# Computational notebook: a minibinder against an Enterococcus ImmA/IrrE family metallo-endopeptidase

Target sequence: MNNYELLLDKVSTELPVLEVSIPQNYNKDGLYRNGRIYIEKNNSMKRKREILAEEYAHHKTSVGNIINLDNPLNSKQELYARKLSIERLVSLDDLIECGFAGCSTKYECAEYLDITEEFLREVIDHYRVKHGVTYLYRGCILNFTGESIVMIDTGLN

Starting binder sequence: QNRREEVESLVEELRKPAPFSSPEELEEFLRRYLGDRDGSVEIETKEDEDGGIVGIVIRLRKPDD

Modelled complex:
């Protein structure tokens, strides 16, 4: 099974997930509504997995509080759900493994991580906001400069 | 023991407000900071056609492996 099918199998044990044609007037590729996840079927497997992770994060955070996305409080919850979806798909450990695998371009890193290049940009922005420009993790210095990651293997364990 | 102190000093230097706006500027800083030690620094930088993400692995290790 590919990574999308693995996540889909996991999420489907908790709630229905439907791959559909979402009407264009919604201007969205995914919805979490009435206890169900809807995913726009005309997307790559990489993109579908990213959509699924985000809608699943809405499910996990809705066990109390998702209300209206046009409300500032709902905007804060939307950002939190996006944070959770990012961390579910790409950990700091995954970034380190990508560096050790010799991935050095946007394309190579995104292919190694099985994500889109746009999502990789979001991952980098997320971890820069969370940890700052420079973060020591498991003997590696991660430097988030501009749209780039520099990994410095210190040799310390 | 001195290796740990060197790493901690490097981390503190990289946390300072710095003009690093690109991987190339960071690479130049690291080369000056580390003194181009034999076999202790390997730097790879690549940029795709869009000027997008560049993954860089820099190894700070002893040559006595």

Every structure and every shift in binding described here was computed, not measured at the bench.

## 1. V7I and L10N

The first mutant changed two residues on the binder's helix 1, Val7 to isoleucine and Leu10 to asparagine. Together the mutations were expected to hurt binding. Neither the starting design nor the mutant had a reliably modelled placement on the target, so no contacts could be compared. V7I only enlarged a greasy side chain, whereas L10N replaced one with a polar amide. The loss of nonpolar surface at position 10 may have mattered more, but the pair was not separated. The starting design stayed the current lead.

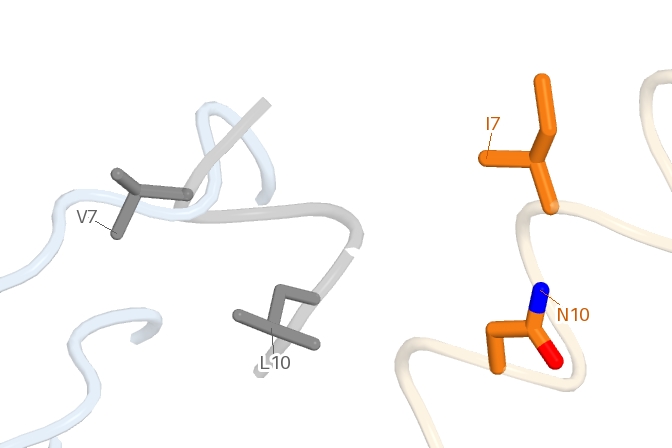
Close-up of V7I and L10N, with the old binder laid onto the new pose; the old side chains are gray and the new ones orange, and no target residue (blue) is close enough to be drawn. Throughout, dashed lines are the polar contacts of just the one model drawn; a bond that most other predictions lack is treated as absent in the text.

## 2. L30F and I58T

This mutant carried L30F on the binder's helix 2 and I58T on its strand 2. It was expected to reduce affinity relative to the starting design. Again neither model gave a dependable placement, so the contacts could not explain the result. One plausible reason is that threonine is smaller and more polar than isoleucine, leaving strand 2 less greasy. L30F, which swapped one nonpolar side chain for a bulkier aromatic one, could equally have contributed. The starting design remained the current lead.

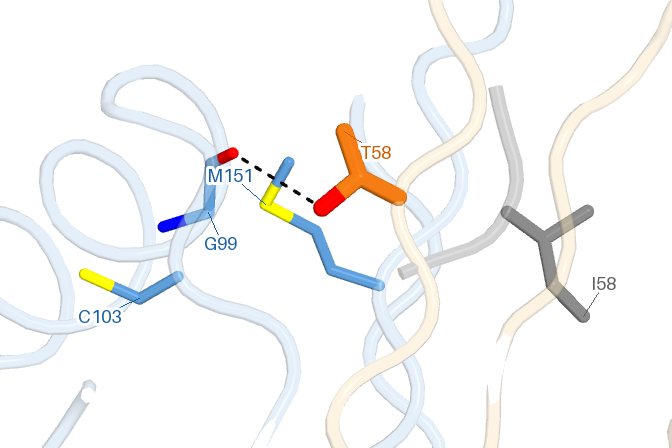
Close-up of I58T, with the old binder laid onto the new pose, near target residues Gly99, Cys103 and Met151.

## 3. L30F and I58R

L30F returned, this time beside I58R, which put a long, positively charged side chain on strand 2. This mutant, too, was expected to hurt. The placement was still uncertain before and after, and no contact could be credited or blamed. Arginine's charge may suit a nonpolar position poorly, an idea that also fits the result with polar threonine. Because L30F was present both times, its share stayed unknown. The current lead did not change.

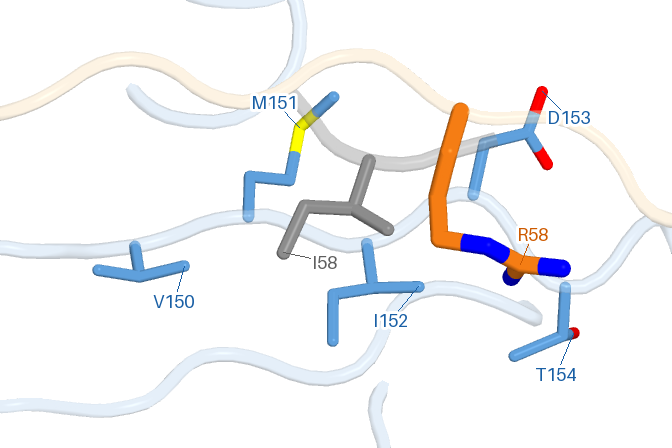
Close-up of I58R, with target residues Val150, Met151, Ile152, Asp153 and Thr154.

## 4. V7I and R59V

Here V7I was paired with R59V, a strand 2 mutation that removed a positive charge. Affinity was expected to stay about the same. No trustworthy interface was available for either version, so nothing could be said about contacts lost or kept. The result did suggest that V7I was tolerable, which made L10N the likelier problem in the first mutant, though R59V could have masked a small effect. With no gain, the starting design was kept.

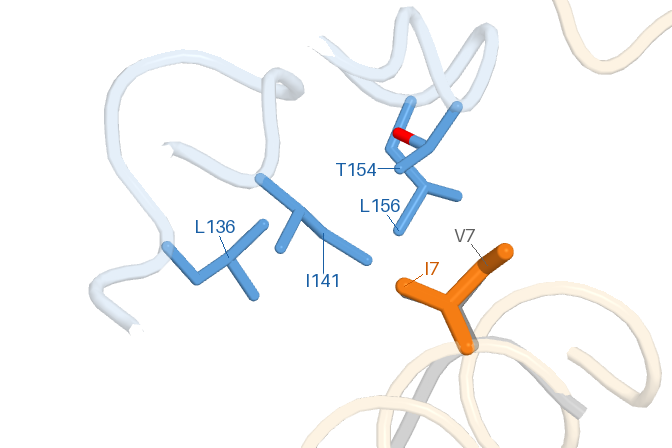
Close-up of V7I, with target residues Leu136, Ile141, Thr154 and Leu156.

## 5. V11I and L26V

The next mutant combined V11I on helix 1 with L26V on helix 2, and it was expected to enhance affinity. The starting design had offered no dependable placement; this mutant did. Binder Ile11 lay against target Leu136 and Ile141, while binder Val26 touched target Thr145 and Val150. The added bulk of isoleucine may have suited the nonpolar pair it met, and the smaller valine still reached its own neighbors. The two contributions could not be divided. V11I and L26V were carried forward together as the current lead.

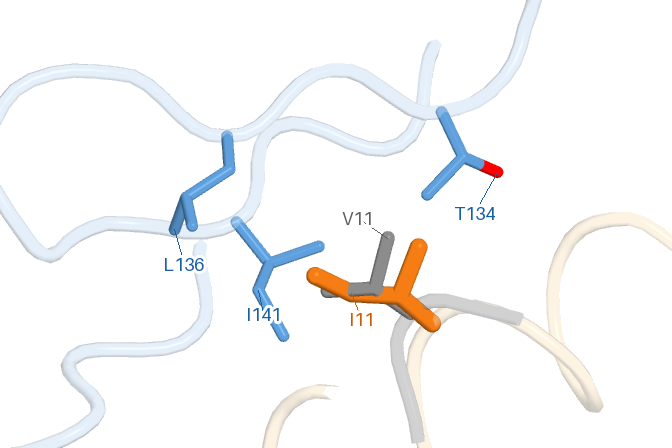
Close-up of V11I, with target residues Thr134, Leu136 and Ile141.

## 6. P23F and D48E

P23F altered helix 2 and D48E altered a binder loop. The pair was expected to hurt badly compared with the current lead. In that lead, binder Pro23 rested against target Ser148 and Val150, and binder Asp48 made only slight contact with target Thr105 and Lys106. The mutant lost its dependable placement altogether. D48E kept the negative charge and added little length, so the much larger phenylalanine seems the likelier source of trouble, perhaps through crowding. That remained an inference, and the lead was unchanged.

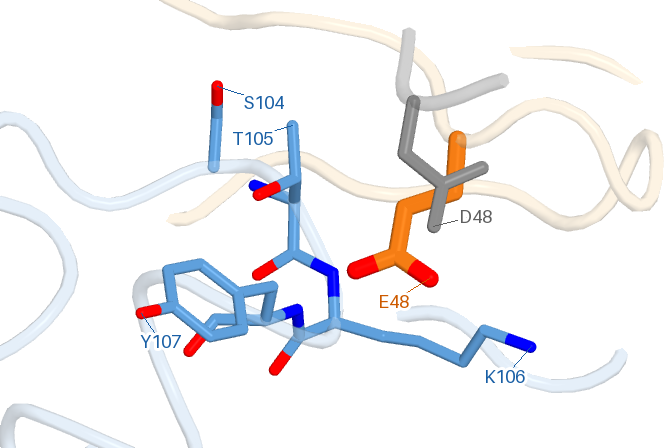
Close-up of D48E, with the variant laid onto the earlier design's pose, near target residues Ser104, Thr105, Lys106 and Tyr107.

## 7. L30E and L60I

L30E placed a negative charge on helix 2, and L60I reshaped a nonpolar side chain on strand 2. A large loss of affinity was expected. In the current lead, binder Leu30 and Leu60 both touched target Ile152; Leu60 also met Thr154 and shared a backbone-to-backbone hydrogen bond with Asp153. No reliable placement survived in the mutant. A charged glutamate facing nonpolar Ile152 offers a reasonable explanation, since L60I preserved greasy character, but L60I was not tested separately. The current lead stood.

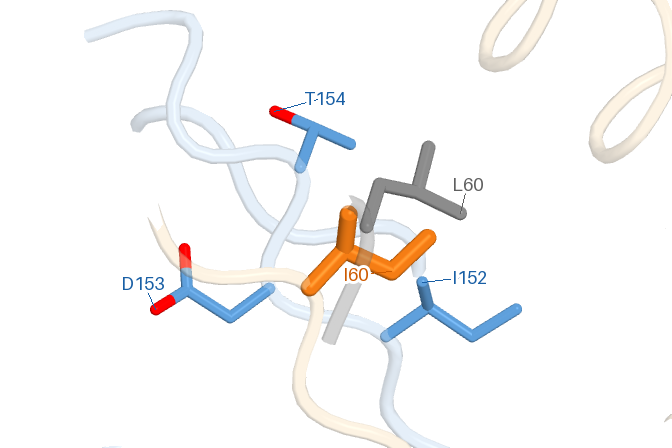
Close-up of L60I, with target residues Ile152, Asp153 and Thr154.

## 8. G55L and I56K

Two neighboring residues on strand 2 changed: Gly55 to leucine and Ile56 to lysine. This mutant was expected to help by a wide margin. Binder Gly55 had contributed only a backbone hydrogen bond with target Ser104. Leu55 kept it and added side-chain contact with target Cys98, Cys109, Ile149 and Met151. Lys56 retained the backbone hydrogen bonds with target Ile149 and Met151 but gave up Ile56's contact with Val150.

Elsewhere, binder Lys46 exchanged a salt bridge with target Glu108 for a side-chain hydrogen bond to the backbone of Gly102. The new nonpolar surface at position 55 probably accounted for much of the gain, though I56K was not isolated. Both mutations joined the current lead.

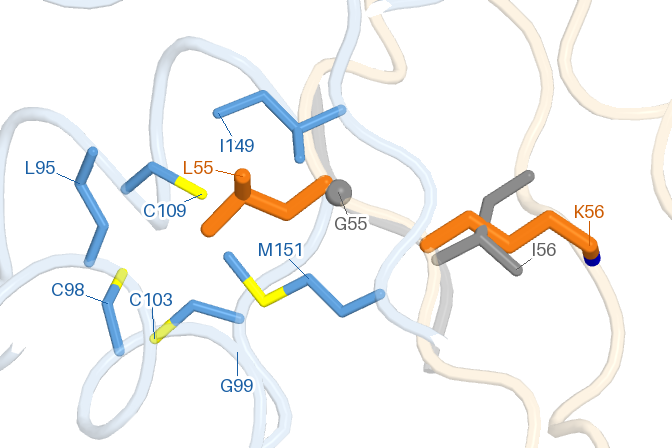
Close-up of G55L and I56K, with target residues Leu95, Cys98, Gly99, Cys103, Cys109, Ile149 and Met151.

## 9. K16R and V54F

K16R changed helix 1, while V54F put an aromatic ring in the loop before strand 2. Affinity was expected to hold about level. Position 16 had no lasting contact with the target in either version. Binder Val54 had touched target Lys106 and Cys109; Phe54 kept these and its backbone hydrogen bonds with Ser104 and Ile149, then reached Thr105, Leu120, Ile124, Glu147 and Ser148 as well.

That wider reach may have been offset by losses elsewhere, including binder Gly52's backbone hydrogen bond with target Lys106 and Val26's contact with Thr145. The current lead was retained.

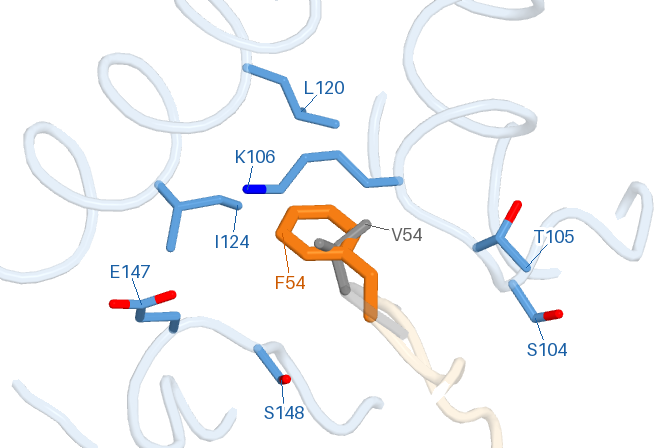
Close-up of V54F, with target residues Ser104, Thr105, Lys106, Leu120, Ile124, Glu147 and Ser148.

## 10. R3E and L30F

R3E reversed a charge near the start of helix 1, and L30F came back on helix 2. Together they were expected to hurt severely. In the current lead, binder Arg3's side chain formed a hydrogen bond to the backbone of target Thr154 and lay against Leu156. Glu3 kept only the Leu156 contact. Phe30 still met target Ile152, as Leu30 had. The missing hydrogen bond may be part of the reason, but the contacts alone hardly explain so large a drop, and L30F could not be cleared. The lead stayed in place.

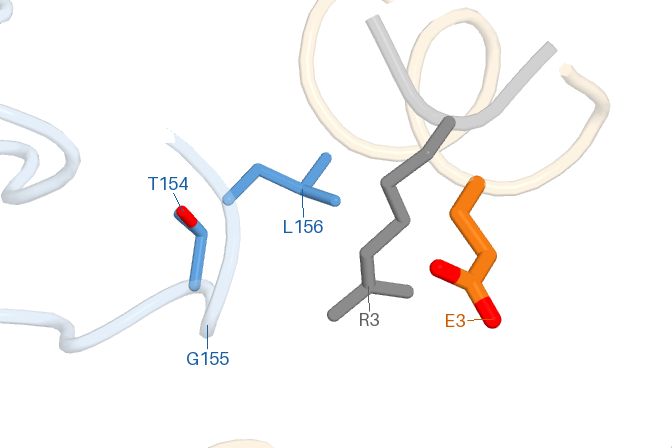
Close-up of R3E, with target residues Thr154, Gly155 and Leu156.

## 11. G35K and L55I

This mutant joined G35K on helix 2 with L55I on strand 2, and it was expected to improve affinity. Position 35 had no steady contact with the target before or after. Binder Ile55 kept the backbone hydrogen bond with target Ser104 and the contacts with Cys109 and Met151, but lost those Leu55 had made with Cys98 and Ile149. Binder Pro23 gained contact with target Ser148, and Val54 with Leu120. These changes do not clearly explain the improvement. Both mutations were carried forward in the new current lead.

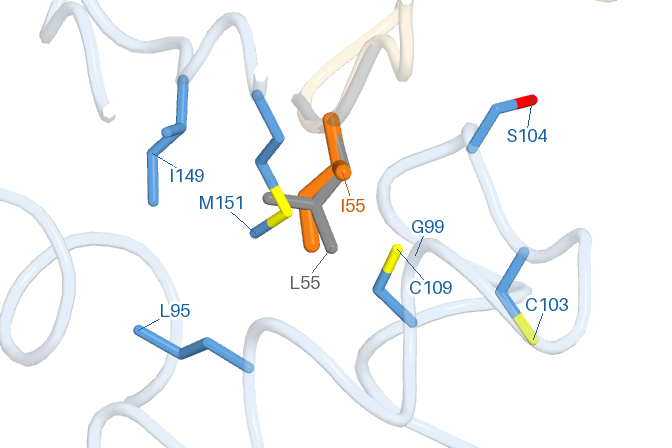
Close-up of L55I, with target residues Leu95, Gly99, Cys103, Ser104, Cys109, Ile149 and Met151.

## 12. V7S and P23V

V7S made helix 1 more polar; P23V replaced the proline on helix 2. The pair was expected to reduce affinity greatly. Binder Val7 had rested against target Leu136, Ile141, Thr154 and Leu156, whereas Ser7 lost Leu136 and kept only faint contact with the others. Val23 still met target Val150 but no longer Ser148. Serine's small, polar side chain probably filled this greasy site poorly, although P23V may have added to the damage. The current lead was left as it was.

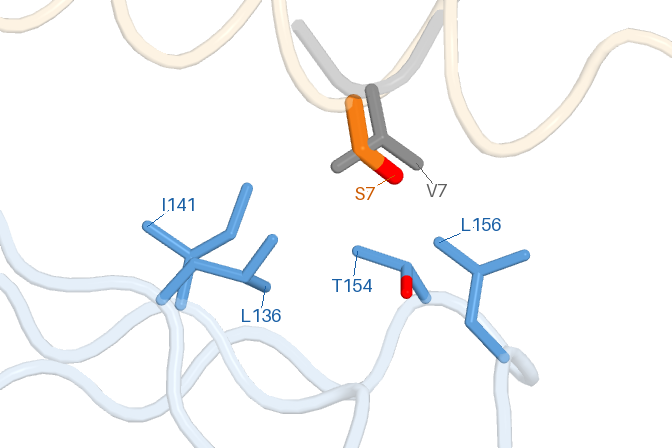
Close-up of V7S, with target residues Leu136, Ile141, Thr154 and Leu156.

## 13. L30V and V54L

L30V shortened a side chain on helix 2 while V54L lengthened one in the loop. This mutant was expected to hurt. Binder Val30 made only marginal contact with target Ile152, where Leu30 had fitted against it more fully. Leu54 preserved Val54's contacts and added target Ile124. Valine's smaller size at position 30 could explain the loss, but contacts also shifted elsewhere: binder Val7 moved off target Leu136, and Pro23 off Val150. Neither mutation was adopted.

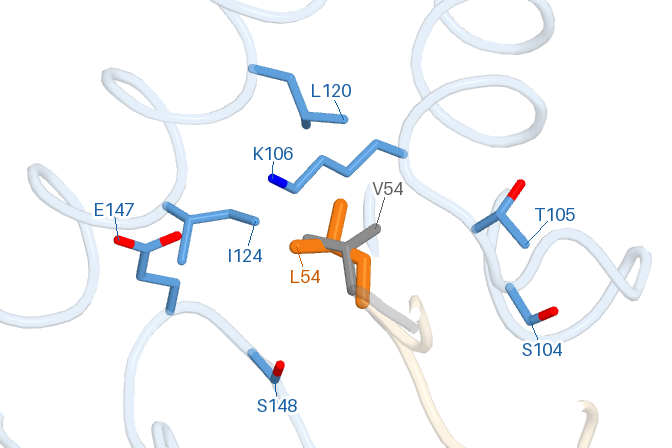
Close-up of V54L, with target residues Ser104, Thr105, Lys106, Leu120, Ile124, Glu147 and Ser148.

## 14. E13A and V54L

V54L was tried again, now with E13A, which removed a negative charge from helix 1. No real change in affinity was expected. Position 13 did not hold a steady contact with the target in either form. Binder Leu54 again added target Ile124, but Gly52 lost its backbone hydrogen bond with Lys106 and Ile53 its contact with Ser104. Those losses may have cancelled the extra nonpolar contact. The result also pointed toward L30V as the more harmful partner in the previous mutant. The lead was unchanged.

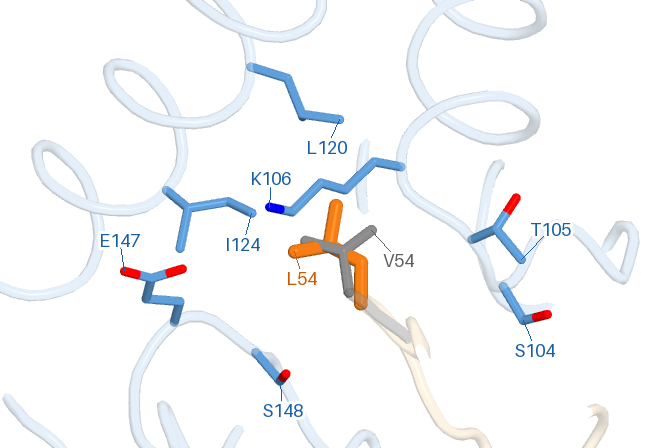
Close-up of V54L in the mutant with E13A, showing target residues Ser104, Thr105, Lys106, Leu120, Ile124, Glu147 and Ser148.

## 15. V54L and D65Q

V54L appeared once more, alongside D65Q at the binder's final residue. Affinity was again expected to be nearly unchanged. Residue 65 had no lasting target contact, charged or neutral. Binder Leu54 gained target Thr105 and Ile124, but the hydrogen bonds from binder Lys46 to Gly102 and Gly52 to Lys106 disappeared. As before, added contact for one side chain may have been paid for by its neighbors. The current lead was kept.

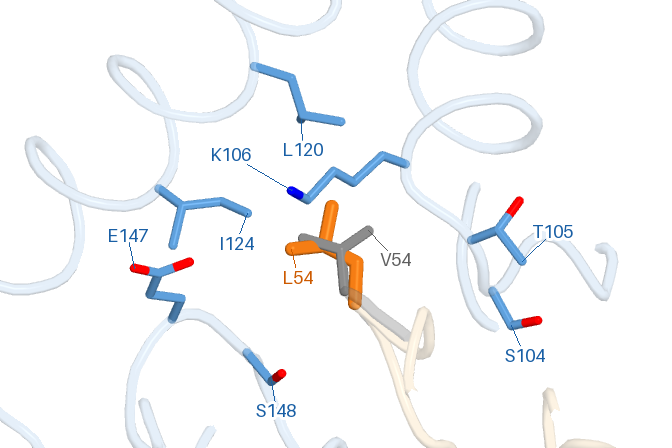
Close-up of V54L in the mutant with D65Q, showing target residues Ser104, Thr105, Lys106, Leu120, Ile124, Glu147 and Ser148.

## 16. V26A and G52T

V26A trimmed a side chain on helix 2, and G52T added one in the loop. The pair was expected to leave affinity roughly where it was. Binder Ala26 kept target Val150 but lost Thr145; Thr52 kept Gly52's backbone hydrogen bond with Lys106. Binder Phe20 newly touched target Thr145, which may have compensated for the smaller alanine. The mutations were not adopted.

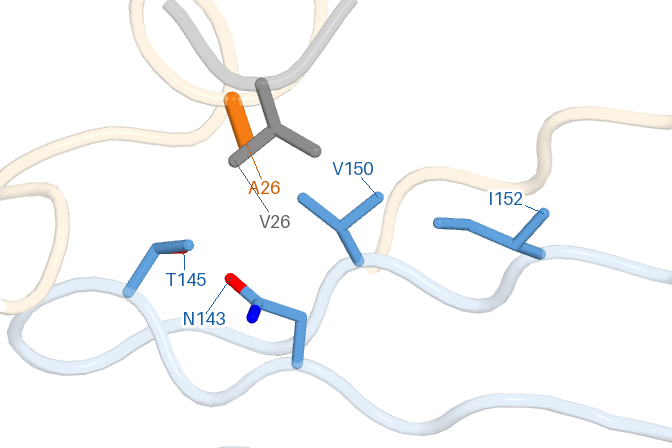
Close-up of V26A, with target residues Asn143, Thr145, Val150 and Ile152.

## The final design

The best design was the mutant that introduced G35K and L55I. Relative to the start it carried V11I, L26V, G35K, G55I and I56K, and it was expected to bind far better, with a confidently modelled interface.

Final binder sequence: QNRREEVESLIEELRKPAPFSSPEEVEEFLRRYLKDRDGSVEIETKEDEDGGIVIKVIRLRKPDD

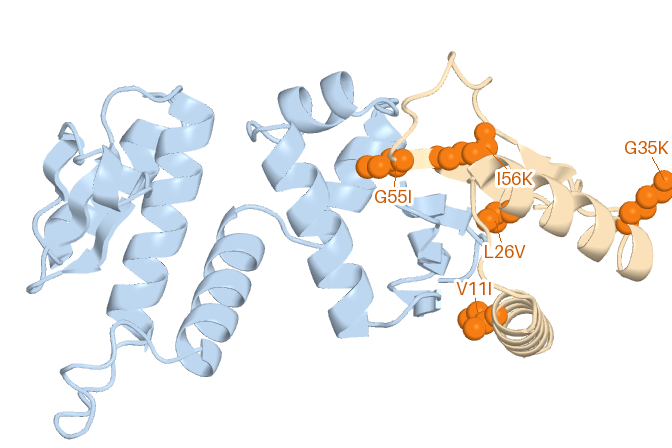
The whole final complex, with the target pale blue, the binder pale orange, and the side chains that differ from the start shown as orange spheres.

## What this target wants from a binder

The predictions favor a nonpolar face on helix 1. Binder Val7, Leu10, Ile11 and Leu14 all meet target Ile141, and Val7 and Ile11 also meet Leu136. Position 7 appeared to accept isoleucine, but serine there accompanied a large loss. Asparagine at position 10 is best avoided, with the caution that it was tested only beside V7I. Arg3 is worth keeping, since its reversal to glutamate came with a severe drop, though L30F was present too.

On helix 2, leucine is the safest choice at position 30, against target Ile152. Phenylalanine, glutamate and valine all appeared in weaker predicted mutants, never alone. Pro23 also merits keeping, because both replacements came in much poorer pairs. Position 26 looks more forgiving: valine served well, and alanine was tolerated alongside G52T.

Strand 2 calls for backbone pairing with target Ser104, Ile149, Met151 and Asp153, plus a nonpolar side chain at position 55. Leucine there came with a large gain, and isoleucine with a further one, each with a partner mutation. Lysine is acceptable at 56, where the backbone does the pairing. Isoleucine is preferred at 58; threonine and arginine both fared worse, always with L30F. Arg59 forms a salt bridge with target Asp153 in the final model, yet its replacement by valine was neutral before a reliable placement existed, so its value is unsettled.

In the loop, valine at position 54 is sufficient. Larger leucine and phenylalanine reached more of the target without a predicted benefit, a reminder that extra contact at one residue helps only if its neighbors keep theirs.